# Fitting a minibinder to a nucleoside phosphorylase domain

The surface this binder covers is made largely of loops, rich in proline and bordered by stretches of helix and strand. It belongs to a nucleoside phosphorylase domain-containing protein from the Bacteroidota/Chlorobiota group. All structures and binding effects here are computed, and none is measured.

Target sequence: MKAVIFATLEEAEPFVQSYKRGRFAGVAEGEAVRDDDYLVTVTGMGKIKGALRTERLLRQFRPSEILHVGTCVTLVESLKVGELFAPSQVFEGDRIELSAPTYPRMPLKNPFEEYATGTLVTQDHSVTGASELTYWQRIAEASDMTGYAVAYVAATHGVPCTIVKVVSGRMGAEDPNLRKTLSDSHARLNRFLTDHLG

Starting minibinder: GRDLFERMRRFFFQFPPDYRRYMAERYLKILDRRLGITDVSVDEILDSFDSGRRSRIFRALVRYNFGDFFFDDFDR

Predicted starting complex, target first:
Amino acid sequence: MKAVIFATLEEAEPFVQSYKRGRFAGVAEGEAVRDDDYLVTVTGMGKIKGALRTERLLRQFRPSEILHVGTCVTLVESLKVGELFAPSQVFEGDRIELSAPTYPRMPLKNPFEEYATGTLVTQDHSVTGASELTYWQRIAEASDMTGYAVAYVAATHGVPCTIVKVVSGRMGAEDPNLRKTLSDSHARLNRFLTDHLG
Amino acid sequence: GRDLFERMRRFFFQFPPDYRRYMAERYLKILDRRLGITDVSVDEILDSFDSGRRSRIFRALVRYNFGDFFFDDFDR
């Protein structure tokens, strides 16, 4: 049984409505639903909720692997809005000692070599300023708010974790059509899930 | 406390033994694809963590994990 872990209900909505004619419809944040093939949950945004609900899911269900999906913002020009990003490692950006992150990168299972790859940085801070971009773009390709929490908890349970995110924005840039960009990103995410999960 | 090698070891040993072998498999791929190091086995990676000696392999892994951006600051 494979776990599919979303950060938000908005990210999950297209999949839970389309998969096997809405088999997972009505899932709430913090709940888990399953069939014979997949276990689905929505953690809520941020590292605390991500870790809490991943831990609960793993203690109760014992999936053989985790696929964590959602959106991210790109830090680099080579990774464009609308693209899929499958990082090979993830770390916490906002655990700072000695003026820099000092916690090791968590290596990830990445079976999707056809997509962009690199380092994902997870922070509980929504990055909006251009000055922060100069710092973060030197050490990661994309940023999110849940990836490390899910991957770390998975590792403590000995469960392989794959992360796939759709780039829904660019750090330090305004998007006058943000609502549409997010909607398109969620649709792109669902196409990825439909193509790989059925 | 500020010993990055010991931080890397403490990080690694918080995970179950079977998962540590899986992590070593991932580190093997990273050594090959990112650093061009191909004359190493999973068992040599595991031995590096077990011994804590700052071998060529262990130094490469610590540098990779802390030092892609921090390289210039880490080993100067």

The binder has 76 residues, so every higher number below belongs to the target. Its helices 1, 2 and 4 gather around the target loop from T102 to L108, while F15, P16 and Y19 cover a patch around target A155. Each round makes substitutions in the best design so far, called the reference.

## Round 1: N65T and F69E

What happens with threonine in helix 4 and an acid replacing a ring in helix 5?

Prediction: The pair is expected to hurt binding. T65 still rests on target P104 and hydrogen-bonds to R105, backbone to backbone. F69 lies against target R138 and I139, whereas E69 keeps only I139 and forms no salt bridge with the arginine. Either substitution could be responsible, and the starting design remains the reference.

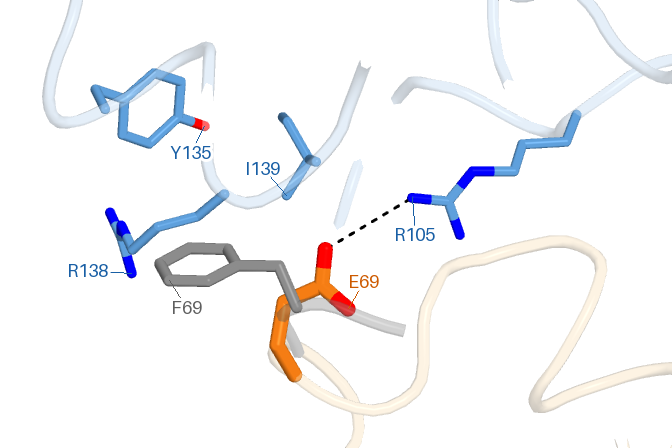
F69E near target R105, Y135, R138 and I139, with the old side chain gray, the new one orange and target residues blue. These views use one predicted model apiece and draw its polar contacts as dashes; the text follows the consensus of the predictions, so the two can differ.

## Round 2: R26Q and Y64V

What if helix 2 loses a positive charge and helix 4 trades tyrosine for valine?

Prediction: The modelled interaction gets stronger. Q26 stays against target P107 but drops arginine's hydrogen bond to the L108 backbone. Y64 bonds to target Q89 and R105, while the compact V64 bonds to Q89 through its backbone. Elsewhere, binder Y22 gains a hydrogen bond to the K109 backbone, F11 and Y19 add packing, and R33 loses its salt bridge to target E113. Smaller side chains may let the binder settle differently. Both substitutions enter the reference.

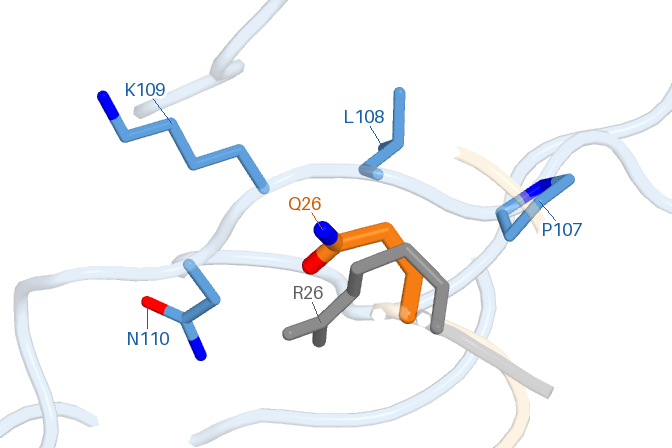
R26Q beside target P107, L108, K109 and N110.

## Round 3: Y22L and Y27W

How does helix 2 respond when one tyrosine shrinks and another grows?

Prediction: The design ranks about the same, and the reference stands. L22 keeps target P160 but loses K109, having no hydroxyl to offer that backbone. W27 covers target P107 as tyrosine does. New contacts, including a salt bridge from binder D68 to target R105, may offset the losses.

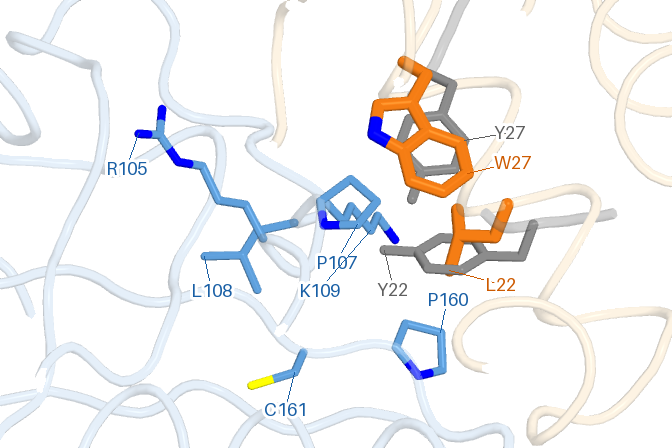
Y22L and Y27W among target residues including R105, P107, K109 and P160.

## Round 4: I30V and F74Y

Does it matter if helix 2 loses a methyl group and helix 5 gains a hydroxyl?

Prediction: Computed binding is essentially unchanged. V30 still touches target Q89 but no longer reaches P107, suggesting that this particular contact is dispensable. Neither ring at position 74 engages the target steadily. The pair is not kept.

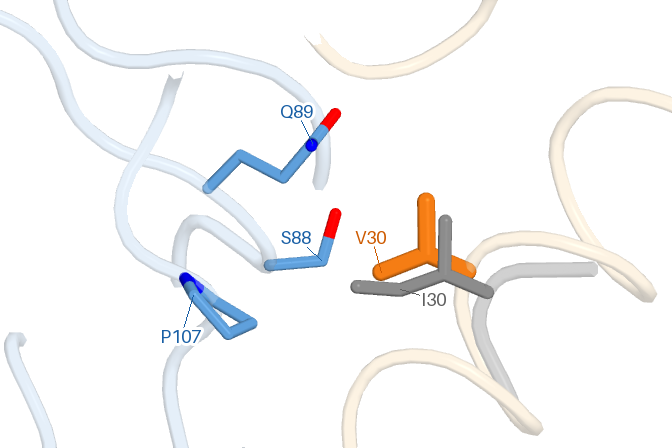
I30V next to target S88, Q89 and P107.

## Round 5: R7K and I30R

What comes of lysine in helix 1 and arginine in helix 2?

Prediction: These substitutions are expected to reduce affinity. In the reference, R7 hydrogen-bonds to target T102; K7 instead pairs with E97. R30 leaves target P107 and hydrogen-bonds to S88 and Q89. The new polar contacts may not repay the cost of stripping water from charged groups, and the reference is unchanged.

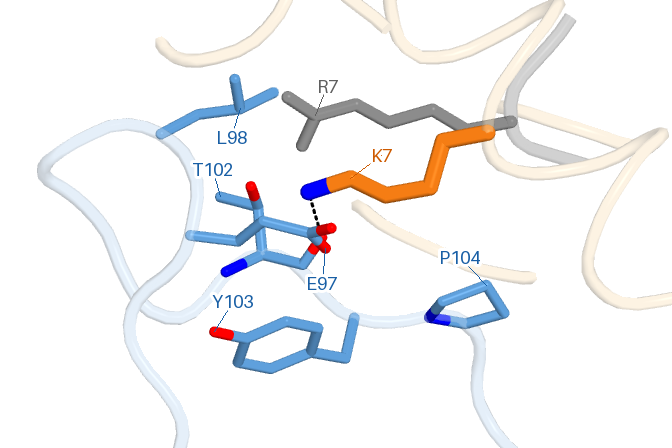
R7K with target E97, L98, T102, Y103 and P104.

## Round 6: F11M and Y19M

What happens when methionines replace aromatic residues in helices 1 and 2?

Prediction: The design ranks worse and is set aside. F11 spans target P104, R105 and M106, but M11 meets only P104. M19 keeps tyrosine's partners, target A155, G158 and V159, and adds P160. A flexible chain may cover these surfaces less well than a flat, rigid ring, although the two effects cannot be separated.

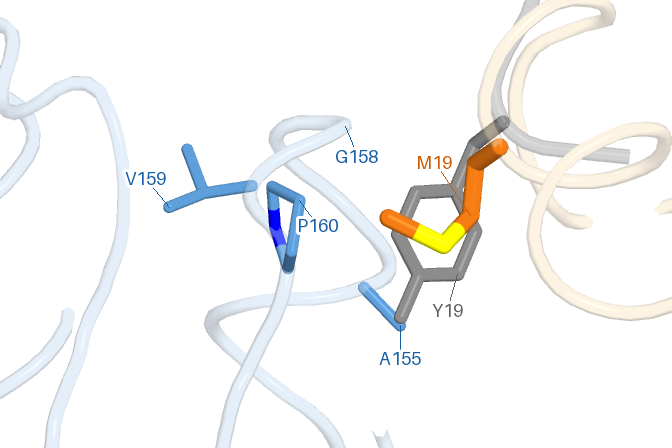
Y19M against target A155, G158, V159 and P160.

## Round 7: Y19E and F69L

How about glutamate at position 19, with leucine in helix 5?

Prediction: Modelled binding is far weaker, so the reference stays. Y19 normally covers target A155, G158 and V159, and F69 touches I139. The variant cannot be placed reliably on the target, so its contacts are unknown. Putting a charge on the nonpolar patch beneath Y19 is a plausible cause.

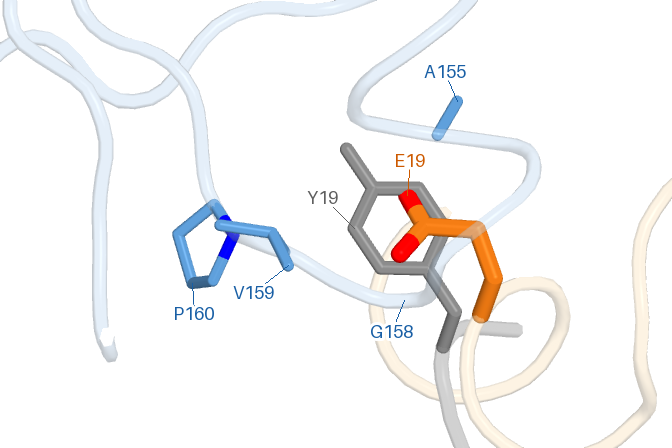
Y19E with target A155, G158, V159 and P160.

## Round 8: Y19L and D73W

And if position 19 takes leucine while helix 5 takes tryptophan?

Prediction: This design ranks far worse and is dropped. L19 retains target A155 and G158 but falls short of V159. Position 73 has no lasting target contact before or after. Every replacement of Y19 so far accompanies a decline, suggesting that the ring's shape matters beyond hydrophobicity, though each comes with a second substitution.

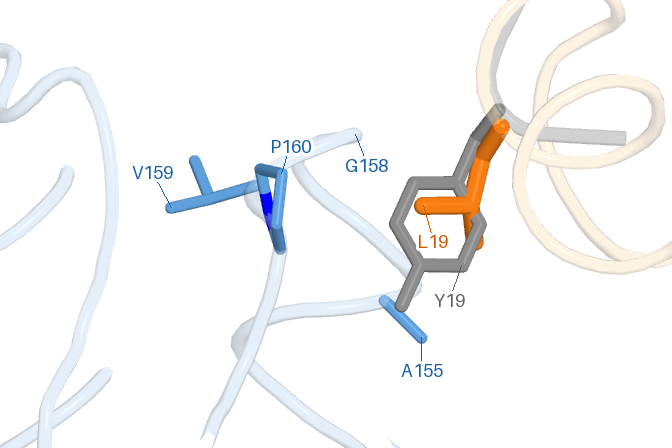
Y19L beside target A155, G158, V159 and P160.

## Round 9: M23V and F74K

What follows from valine in helix 2 and lysine in helix 5?

Prediction: The modelled interaction gets weaker, and neither is kept. M23 lies against target P107, which the shorter valine only grazes. Valine's branching also suits helices less well. Position 74 still has no steady partner on the target, making M23V the likelier cause.

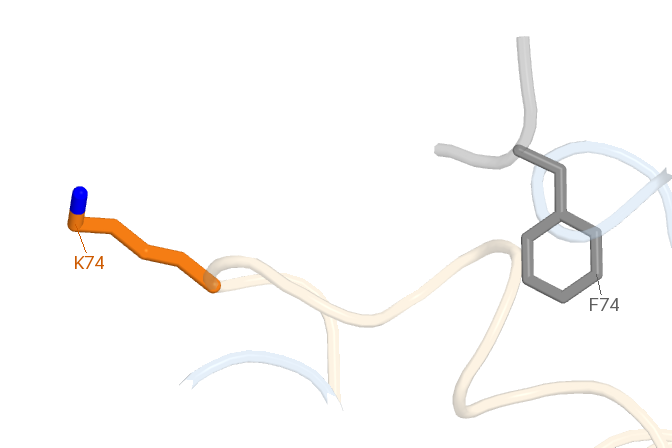
F74K, with the old binder laid onto the new pose and no target residue close enough to draw.

## Round 10: F15W and Y27F

What if one aromatic replaces another, both in the loop after helix 1 and in helix 2?

Prediction: The exchanges are expected to hurt, leaving the reference in place. W15 meets the same target residues as F15, namely M106, Y152, A155 and T156, and F27 stays on P107. These contacts do not explain the decline. Binder Q14 does lose its hydrogen bond to target Y152, perhaps because the larger ring nudges its neighbor.

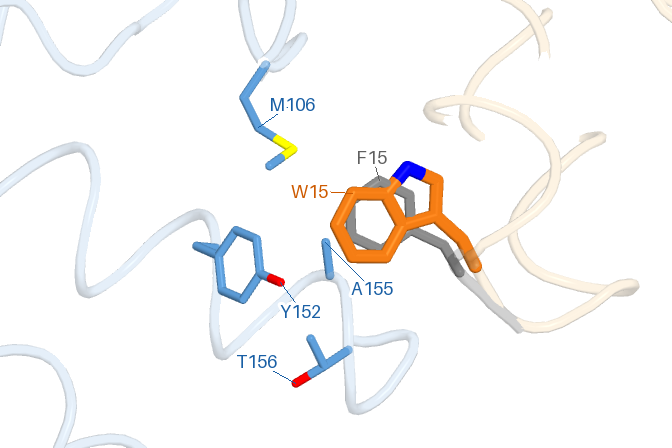
F15W among target M106, Y152, A155 and T156.

## Round 11: M23V and N65Y

How does valine at position 23 fare alongside tyrosine in helix 4?

Prediction: The pair is expected to reduce affinity sharply and is discarded. In the reference, M23 touches target P107 and N65 bonds to the R105 backbone; the variant has no trustworthy bound arrangement. Because M23V accompanies a smaller decline in round 9, the bulky tyrosine may add trouble by crowding the target loop.

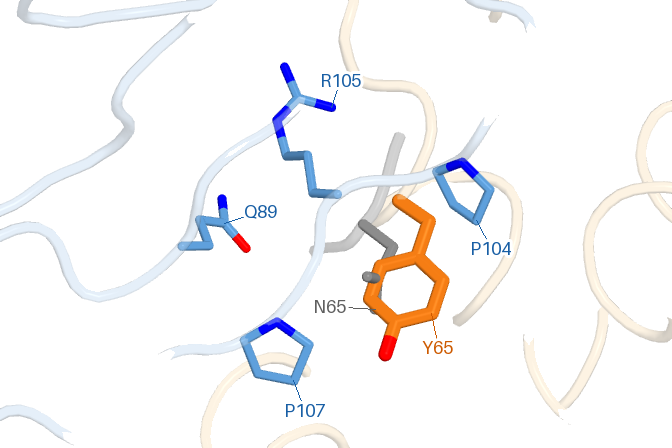
N65Y near target Q89, P104, R105 and P107.

## Round 12: M23N and F74V

What about asparagine at position 23 and valine at position 74?

Prediction: Computed binding is weaker, so the reference holds. Short, polar N23 hardly reaches target P107, and V74, like F74, has no steady contact. Valine and asparagine differ in chemistry, yet both loosen the contact at position 23, which suggests that methionine's length matters.

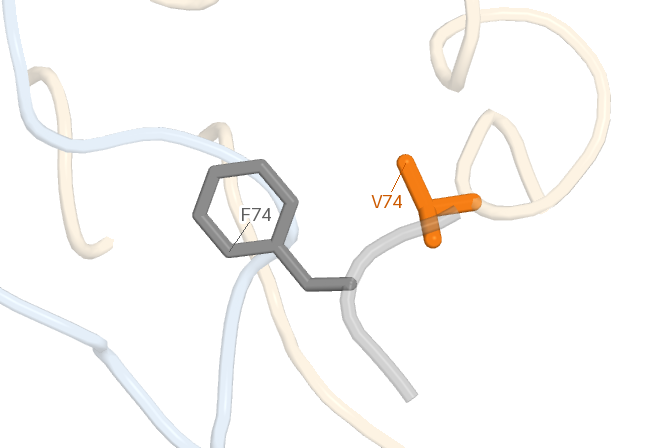
F74V, with the old binder overlaid on the new pose and no target residue within drawing distance.

## Round 13: F15N and D75E

What happens with an amide at position 15 and a longer acid in the binder's tail?

Prediction: The modelled interaction gets much weaker, and the pair is left behind. Of the target patch under F15, formed by M106, Y152, A155 and T156, N15 merely brushes A155. Binder Q14 also loses Y152. Neither acid at position 75 holds the target, so removal of the ring probably dominates.

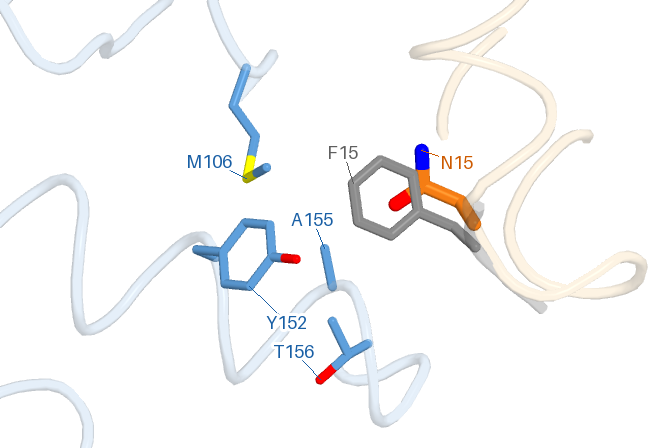
F15N with target M106, Y152, A155 and T156.

## Round 14: R7A and N65T

How does threonine at position 65 fare alongside alanine in helix 1?

Prediction: The pair is expected to enhance affinity, and both substitutions join the reference. A7 gives up the hydrogen bond to target T102. T65 bonds to target R105, backbone to backbone, and adds packing against P104, plausibly helped by its methyl group. Neither substitution earns sole credit. The result casts suspicion on F69E in round 1, although the surrounding sequence differs.

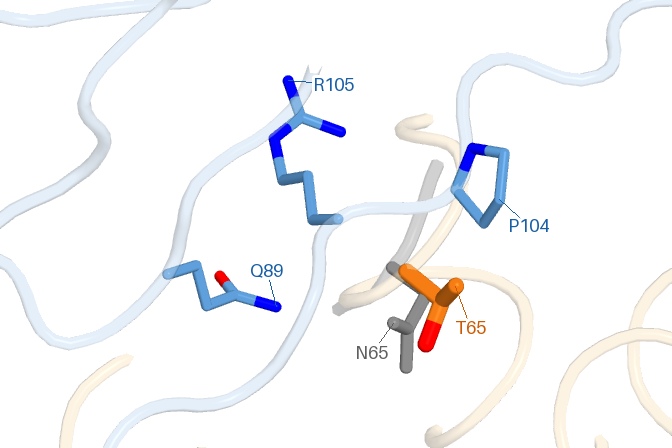
N65T beside target Q89, P104 and R105.

## Round 15: D32E and V62A

What do a longer acid in helix 2 and a smaller side chain in helix 4 do?

Prediction: The design ranks level with the reference, which is retained. Neither position contacts the target steadily in either form. Binder F69 regains target R138 and I139 without an evident benefit.

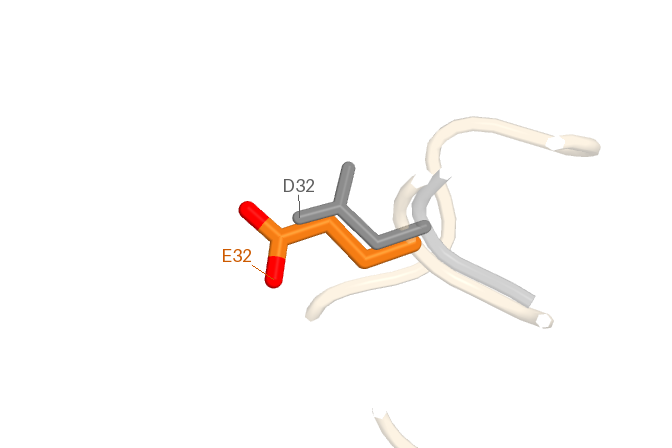
D32E, with no target residue near enough to draw.

## The resulting design

The overall best design comes from round 14 and carries R7A, R26Q, Y64V and N65T. It ranks far better than the start, and its interface is predicted with confidence.

Final sequence: GRDLFEAMRRFFFQFPPDYRRYMAEQYLKILDRRLGITDVSVDEILDSFDSGRRSRIFRALVRVTFGDFFFDDFDR

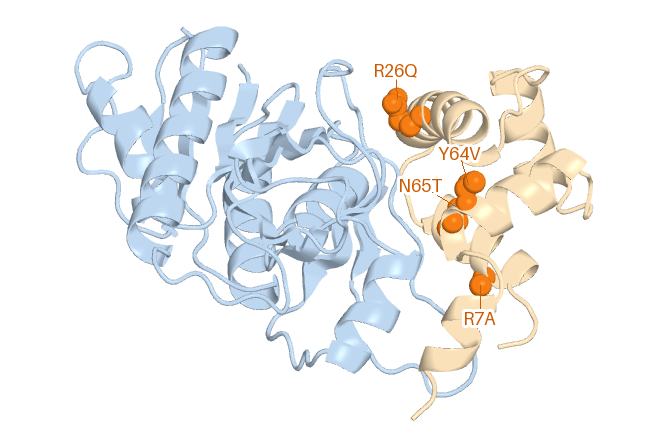
The whole final complex, with the target pale blue, the binder pale orange and side chains that differ from the start as orange spheres.

## What does this target want from a binder?

The predictions favor nonpolar cover over two neighboring surfaces. On the target patch from Y152 to V159, they favor phenylalanine at binder position 15 and tyrosine at 19, with Q14 hydrogen-bonding to Y152. On the target loop from P104 to P107, they favor a ring at 11 and methionine's reach at 23. Binder Y27 and F66 also lie along this loop, although neither is tested with a nonaromatic replacement.

Compact valine and threonine appear to suit positions 64 and 65, where the binder backbone bonds to target Q89 and R105. The arginines at 7 and 26 appear dispensable.

The predictions argue against losing the rings at 11, 15 or 19, enlarging 15 or 65, shortening 23, and placing charge at 19, 30 or 69. Because substitutions come in pairs, each preference remains an inference.